The target was the DUF465 domain-containing protein from Deltaproteobacteria bacterium RBG_13_65_10.

Target sequence: MDAKDEALIAEVAKENEELKKLWEEHLEYKRKIGNLDGRPYLTAEQEIERKRLQKYKLAGKDRIEEIVRPYRQ

Starting nanobody, numbered sequentially along its chain: QVQLVESGGGLVRTGGSLRLSCAASGSGVIIFYVKWYRQAPGLQREWIATIYLGGSVNYASSVEGRFTGSRENEETVYLYLNNLEPEDTAVYYCEVRDLETREYYWGQGTQVTVSS

Modelled complex:
């Protein structure tokens, strides 16, 4: 997401607790994926976990976009 | 077809505790989030908690501090009801958003009765 989207999300989250929680979880998924991507190799278990986190992050992003879409011009 | 089953209701005395569960059964269902509602006879349905995929929880002010939501796994979520009062008597429902389909499902509800 770009800085414009993140600013919109931050503004709407002040009044929307669902968006606030979804955004917090999105950032946590991003952090966890980044930690895995910092490794030279992933075990088979880590590859499975990375794919799971990406799926969760994508699902959260989809709902975030549904919530913020009405606020875009 | 997805089946949503609430369970764990029952009769309990004031001050008592119950654990409700919301479980999805069916091929490939992953609970994105669960919204818990309750409805007493003659009253409007009341939202009480939302439990998210990552384990975060929002609570209604009426239950905050007494109820605790948790995610067991991709298919099952719990709601712990503590320090119950007669005013908590209601049928408790979960609404589930499926992660992959984005479809919403409701269960049939579980009765909670709190006696004085």

All structures and binding outcomes here were computed predictions, with no experimental measurements behind them.

## Round 1: G54S

G54S added a side chain to a CDR2 glycine whose backbone hydrogen-bonded to target E25 and Y29. As modeled, the mutation impaired binding, and it was dropped.

The serine bonded to target E25, but the bond to Y29 disappeared, as did those from binder G55 and S56 to E25. One new interaction seemingly displaced a better network.

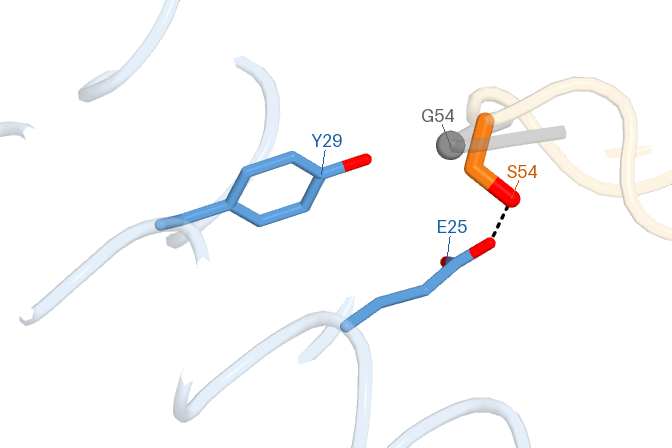
G54S beside target E25 and Y29, with the old side chain gray, the new one orange and target residues blue. Throughout, dashed lines are the polar contacts of just the one model drawn; the text goes by what most predictions agree on, which may be fewer bonds.

## Round 2: F32P, S56E, V57N

F32P removed a CDR1 ring lying against target L22, A59, G60 and R63. In CDR2, S56E replaced a hydrogen-bond partner of target E25, and V57N changed a residue grazing K21. Predicted binding was much lower, so the starting design remained the parent, the best sequence so far.

No reliable pose emerged. Lost aromatic packing and repulsion from target E25 were both plausible causes.

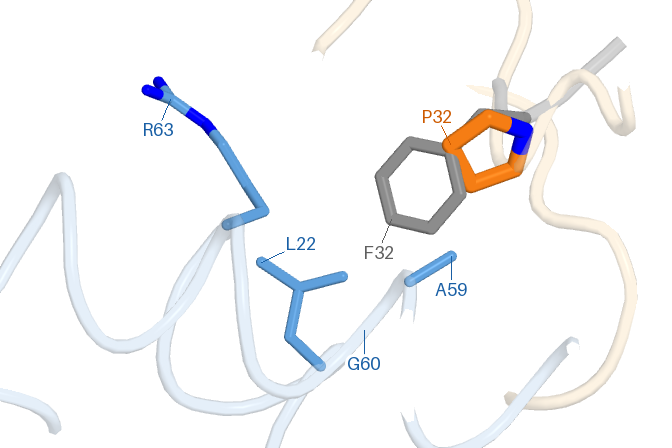
F32P superimposed on the parent's pose, with target L22, A59, G60 and R63.

## Round 3: Y52F, L53I, R97K

These conservative mutations altered binder Y52, which rested on target E18, K21 and L22; L53, which touched target Y56; and R97, which paired with target E66 near R63. Together they were predicted to be detrimental and were discarded.

Binder F52 additionally reached target E25, I53 stayed on Y56, and K97 bridged D62 and E66. However, binder F32 traded target L22, G60 and R63 for K55 and Y56, a shift that may have outweighed the additions.

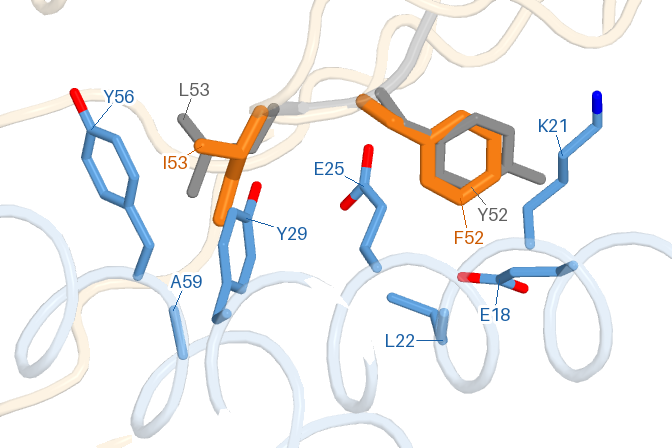
Y52F and L53I among target E18, K21, L22, E25 and Y56.

## Round 4: N58S

N58S shortened a CDR2 residue that leaned on target K21. The variant gained predicted affinity and became the parent.

The serine packed against target E17 and hydrogen-bonded to it. A small hydroxyl probably suited this carboxylate, enough to offset binder K35 now lying near the similarly charged target R63.

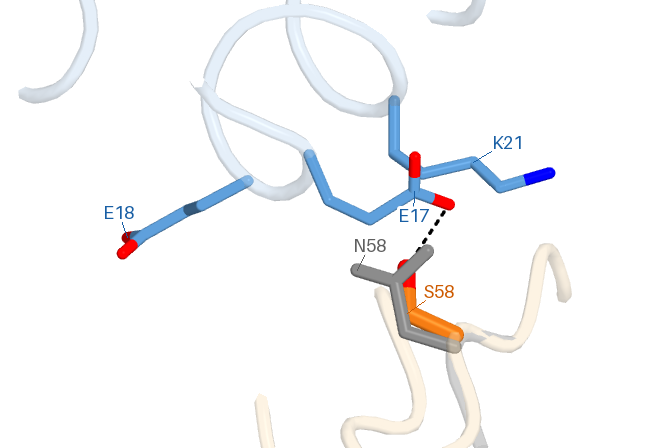
N58S with target E17, E18 and K21.

## Round 5: L53P, R102Y

L53P changed the CDR2 leucine on target Y56, while R102Y replaced a CDR3 arginine salt-bridged to target D62. The computed effect on binding was positive, and both were carried forward.

The proline stayed on target Y56, which gained a hydrogen bond from framework R71. Binder Y102 hydrogen-bonded to target D62 and packed against it and A59. A few contacts lapsed, including binder G54's bond to target Y29. Proline may have stiffened the loop while tyrosine added surface, but this round could not separate them.

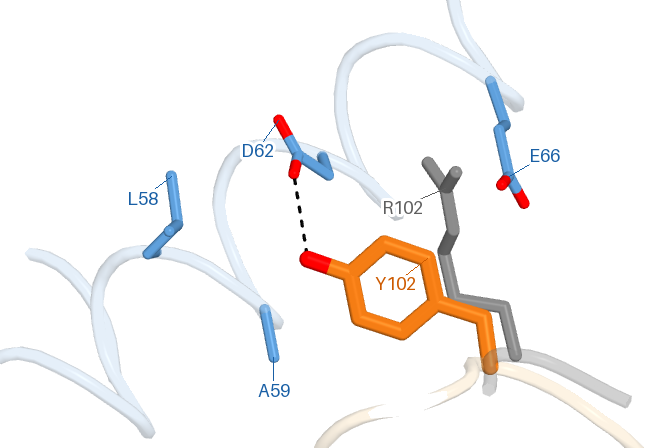
R102Y with target L58, A59, D62 and E66.

## Round 6: V29S, V57T, E100M

Of the binder residues mutated here, V29 in CDR1 had no stable target contact, V57 skimmed target K21, and E100 in CDR3 formed a salt bridge with target K55. In the model, the combination greatly impaired binding, and the parent stood.

Binder S29 and T57 behaved like their predecessors, while M100 made no lasting contact. The missing salt bridge was the visible change, though not necessarily the cause.

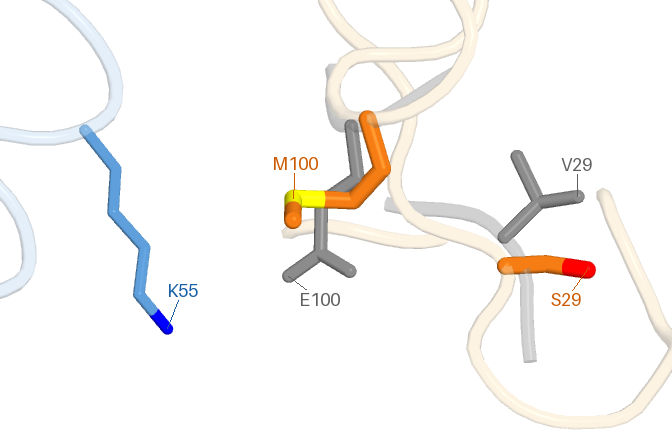
E100M and V29S, with target K55.

## Round 7: I31P

I31P replaced a CDR1 residue that only brushed target Y56. Expected binding was far lower, and the mutation was rejected.

The proline had no persistent contact, and binder K35 lost its salt bridge to target E18. Proline restricts the backbone and lacks an amide hydrogen, so it may have distorted CDR1.

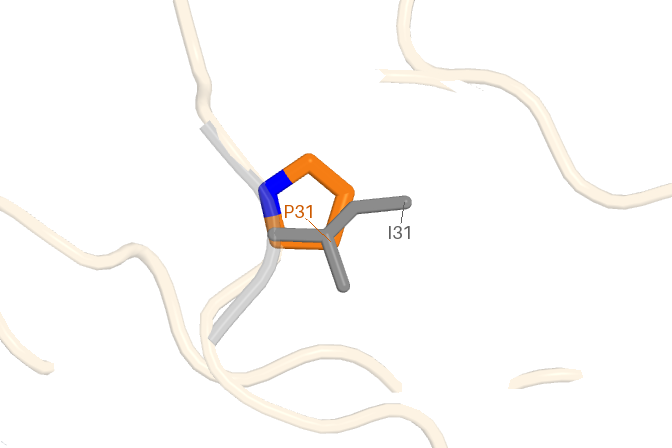
I31P, with no target residue near enough to draw.

## Round 8: K35Y, Y52I, R97D

K35Y and R97D replaced the salt-bridge partners of target E18 and E66, and Y52I removed the ring on target E18, K21 and L22. The set was predicted to be strongly detrimental and was not kept.

The binder could not be placed with confidence. Losing positive charges opposite acidic residues was a plausible reason, as was reduced packing.

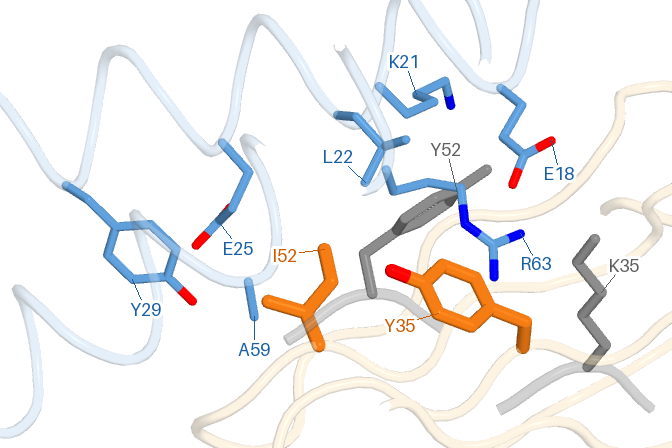
Y52I and K35Y with target E18, K21, L22, E25 and R63.

## Round 9: I31P, E100M

This pair altered binder I31, at the edge of target Y56, and E100, the partner of target K55. A large loss of predicted affinity left the parent in place.

The pose was uncertain. Since I31P had fared badly alone, it might have sufficed here too.

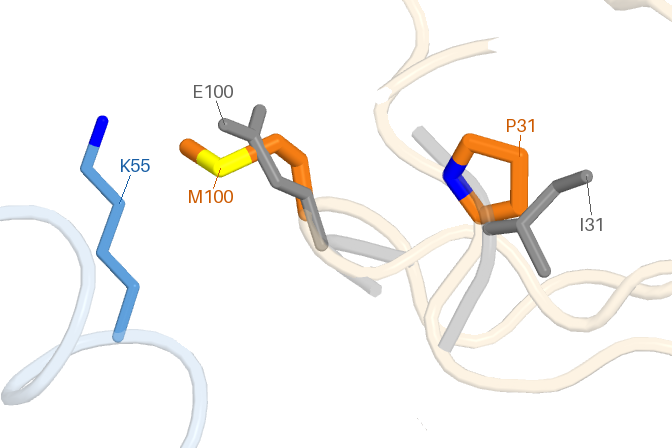
E100M and I31P, with target K55.

## Round 10: S56R, S58Q, Y102N

These mutations replaced binder hydroxyls that hydrogen-bonded to target E25, E17 and D62, respectively. Their modeled effect on binding was sharply negative, and none was retained.

There was no dependable pose to inspect. All the replacements could donate hydrogen bonds, but their reach may have been unsuitable.

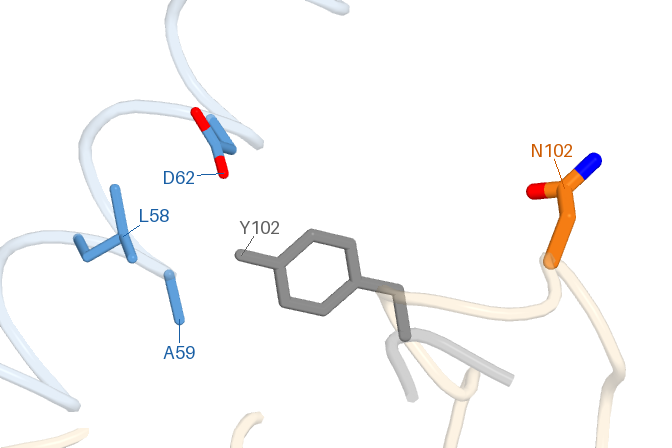
Y102N overlaid on the parent's pose, with target L58, A59 and D62.

## Round 11: I31K, G54L, L99W

Before these mutations, binder I31 grazed target Y56, G54 bonded through its backbone to target E25, and L99 in CDR3 lay on target K55 and Y56. The modeled variant bound far more weakly and was set aside.

Binder K31 found no stable partner, L54 kept the backbone bond and packed on target E25, E28 and Y29, and W99 moved to target A59 and R63. Binder Y33, R71 and Y102 each lost an interaction, suggesting that the added bulk unsettled the fit.

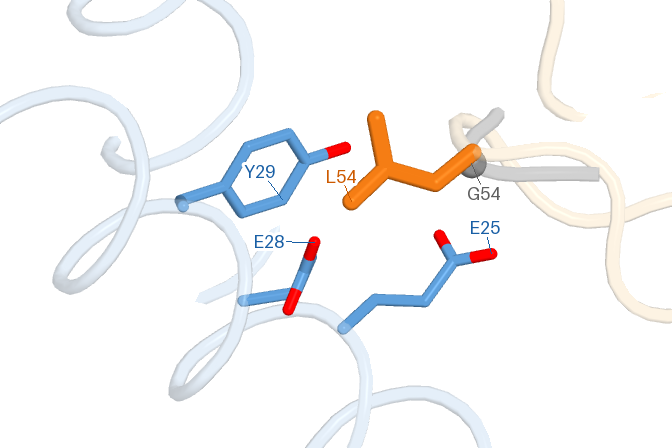
G54L with target E25, E28 and Y29.

## Round 12: P53L

P53L restored leucine at the position resting on target Y56. Predicted binding was much lower, so proline stayed.

Leucine still touched target Y56, and some earlier contacts returned. However, binder R71 lost its bond to Y56, L99 its packing there, and Y33 its packing on target E18. This reversion isolated proline's value, which probably lay in positioning the surrounding interface.

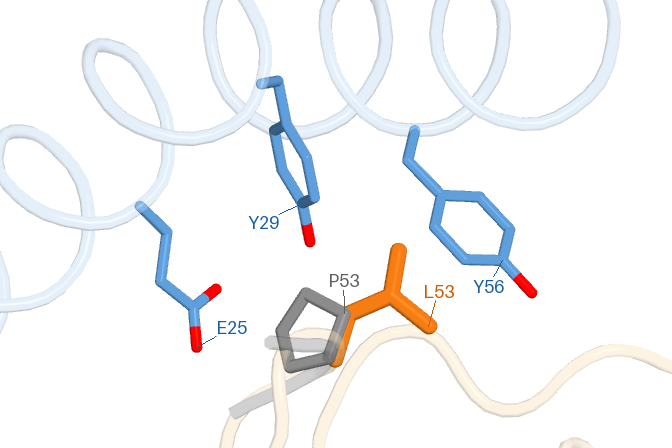
P53L with target E25, Y29 and Y56.

## Round 13: Y52F, Y102E

Y52F took the hydroxyl from the ring on target E18, K21 and L22, while Y102E replaced the ring on target A59 and D62. The pair was computed to be highly detrimental and was dropped.

No convincing pose was found. Repulsion between the glutamate and target D62 was plausible, although Y52F was never tested alone.

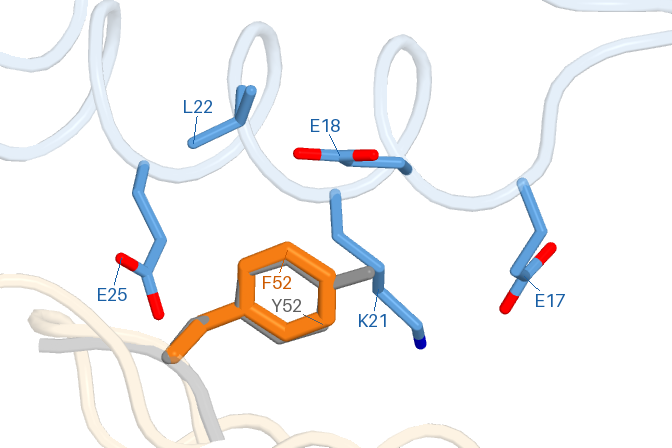
Y52F laid onto the parent's pose, with target E17, E18, K21, L22 and E25.

## Round 14: G54K, S58W, Y102I

These mutations changed the binder's hydrogen-bond partners for target E25, E17 and D62. Predicted affinity fell steeply, and the parent was kept.

The binding geometry was unresolved. Large side chains may have crowded CDR2, and isoleucine offered no hydroxyl for target D62.

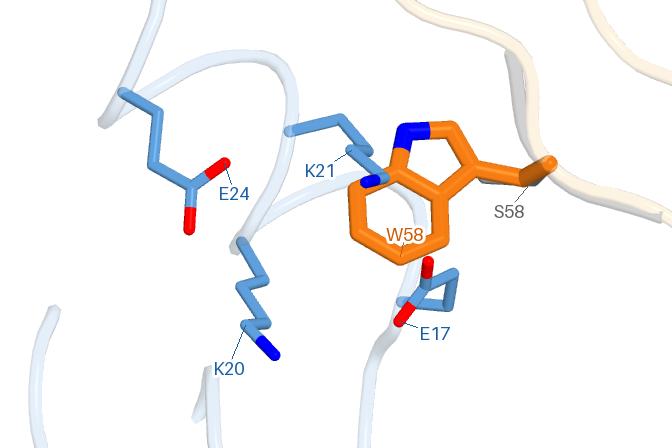
S58W superimposed on the parent's pose, with target E17, K20, K21 and E24.

## Round 15: I31F, P53L, S56N

Beforehand, binder I31 brushed target Y56, P53 packed against it, and S56 hydrogen-bonded to target E25. The predicted effect of mutating all three was strongly negative, leaving the parent unchanged.

Binder F31 made no lasting contact, L53 remained on target Y56, and N56 left target E25 for K21. Binder R71 again lost its bond to Y56. Given round 12, P53L could have explained much of the decline.

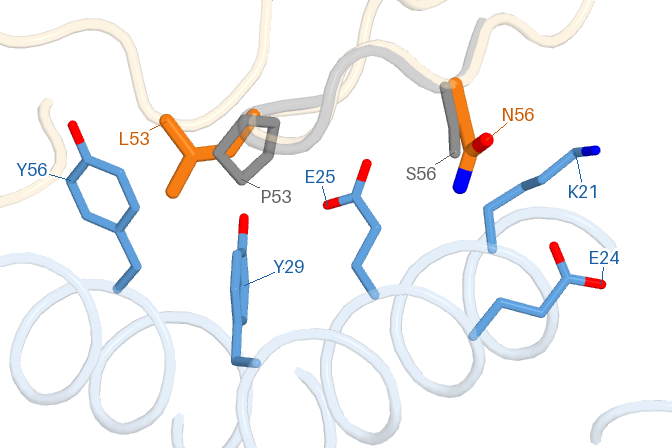
P53L and S56N with target K21, E24, E25, Y29 and Y56.

## Round 16: V29S

V29S made a CDR1 residue polar at a position without stable target contact. In the model it severely impaired binding, and valine was retained.

The serine also made no stable contact. Binder I30 and E74 gained packing, but R71 and E74 lost their bonds to target Y56, and Y33 its packing on target E18. Valine probably supported the loop's shape, and its loss might also have explained round 6.

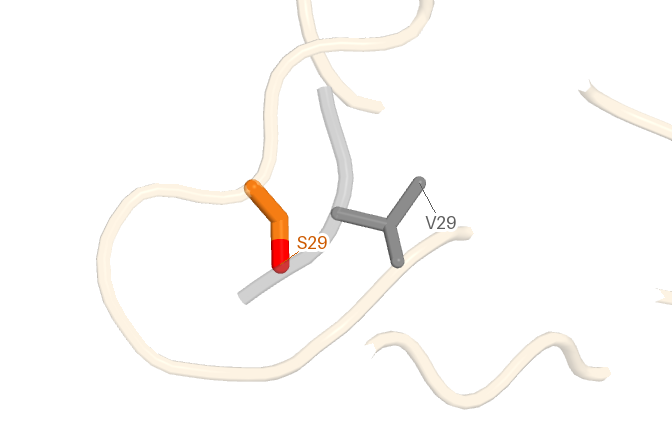
V29S, with no target residue close enough to show.

## Round 17: G28S, V57T, E100M

In the parent, G28 in CDR1 had no persistent target contact, V57 skimmed target K21, and E100 paired with target K55. With these three mutations, predicted binding was higher, and the variant became the parent.

Binder S28 remained without a partner, T57 and M100 only grazed target K21 and K55, and S56 regained packing on target E25. The contacts did not clearly explain the gain, but the salt bridge was dispensable in this combination.

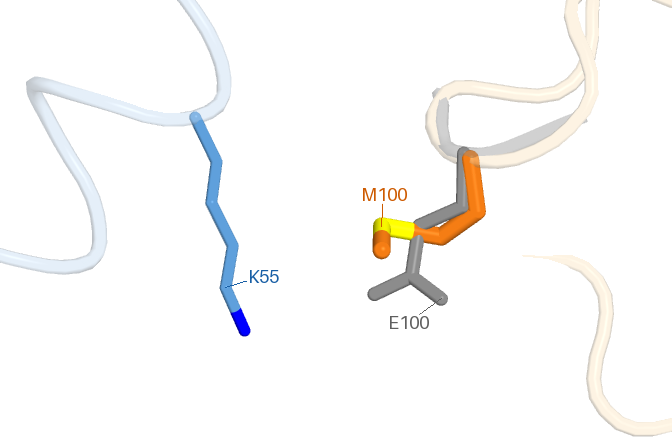
E100M with target K55.

## The resulting design

The best design carried G28S, L53P, V57T, N58S, E100M and R102Y. It was predicted to bind far better than the start, with a confidently modeled interface.

Final sequence: QVQLVESGGGLVRTGGSLRLSCAASGSSVIIFYVKWYRQAPGLQREWIATIYPGGSTSYASSVEGRFTGSRENEETVYLYLNNLEPEDTAVYYCEVRDLMTYEYYWGQGTQVTVSS

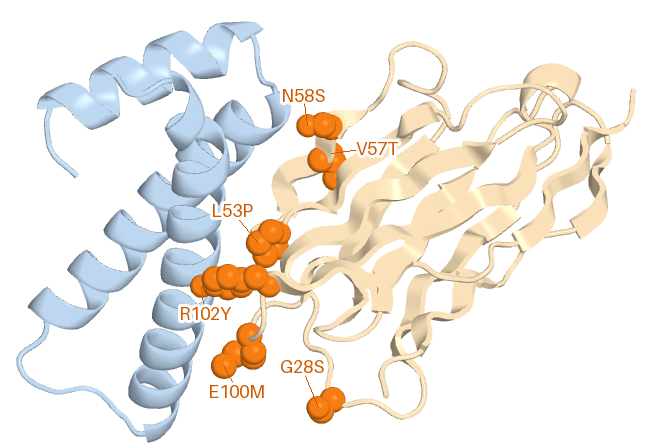
The final complex, with the target pale blue, the binder pale orange and side chains differing from the start as orange spheres.

On this helical target surface, the predictions favored aromatic packing from binder F32 and Y52 around target L22, with Y102 on A59 and D62. Target acids were met by hydrogen-bond donors or positive charges: E17 by binder S58, E18 by Y33 and K35, E25 by the small G54, G55 and S56, and E66 by R97. Around target Y56, the favored arrangement was proline at binder position 53, accompanied by R71, E74 and L99.

The predictions disfavored serine at binder positions 29 and 54, proline at 31 and leucine at 53. Less certainly, because the mutations came in groups, they argued against bulk at 54, 56 and 58 and acidic side chains at 97 and 102. Overall, they favored a compact CDR2 and the preservation of residues likely to shape the loops, even those that scarcely met the target.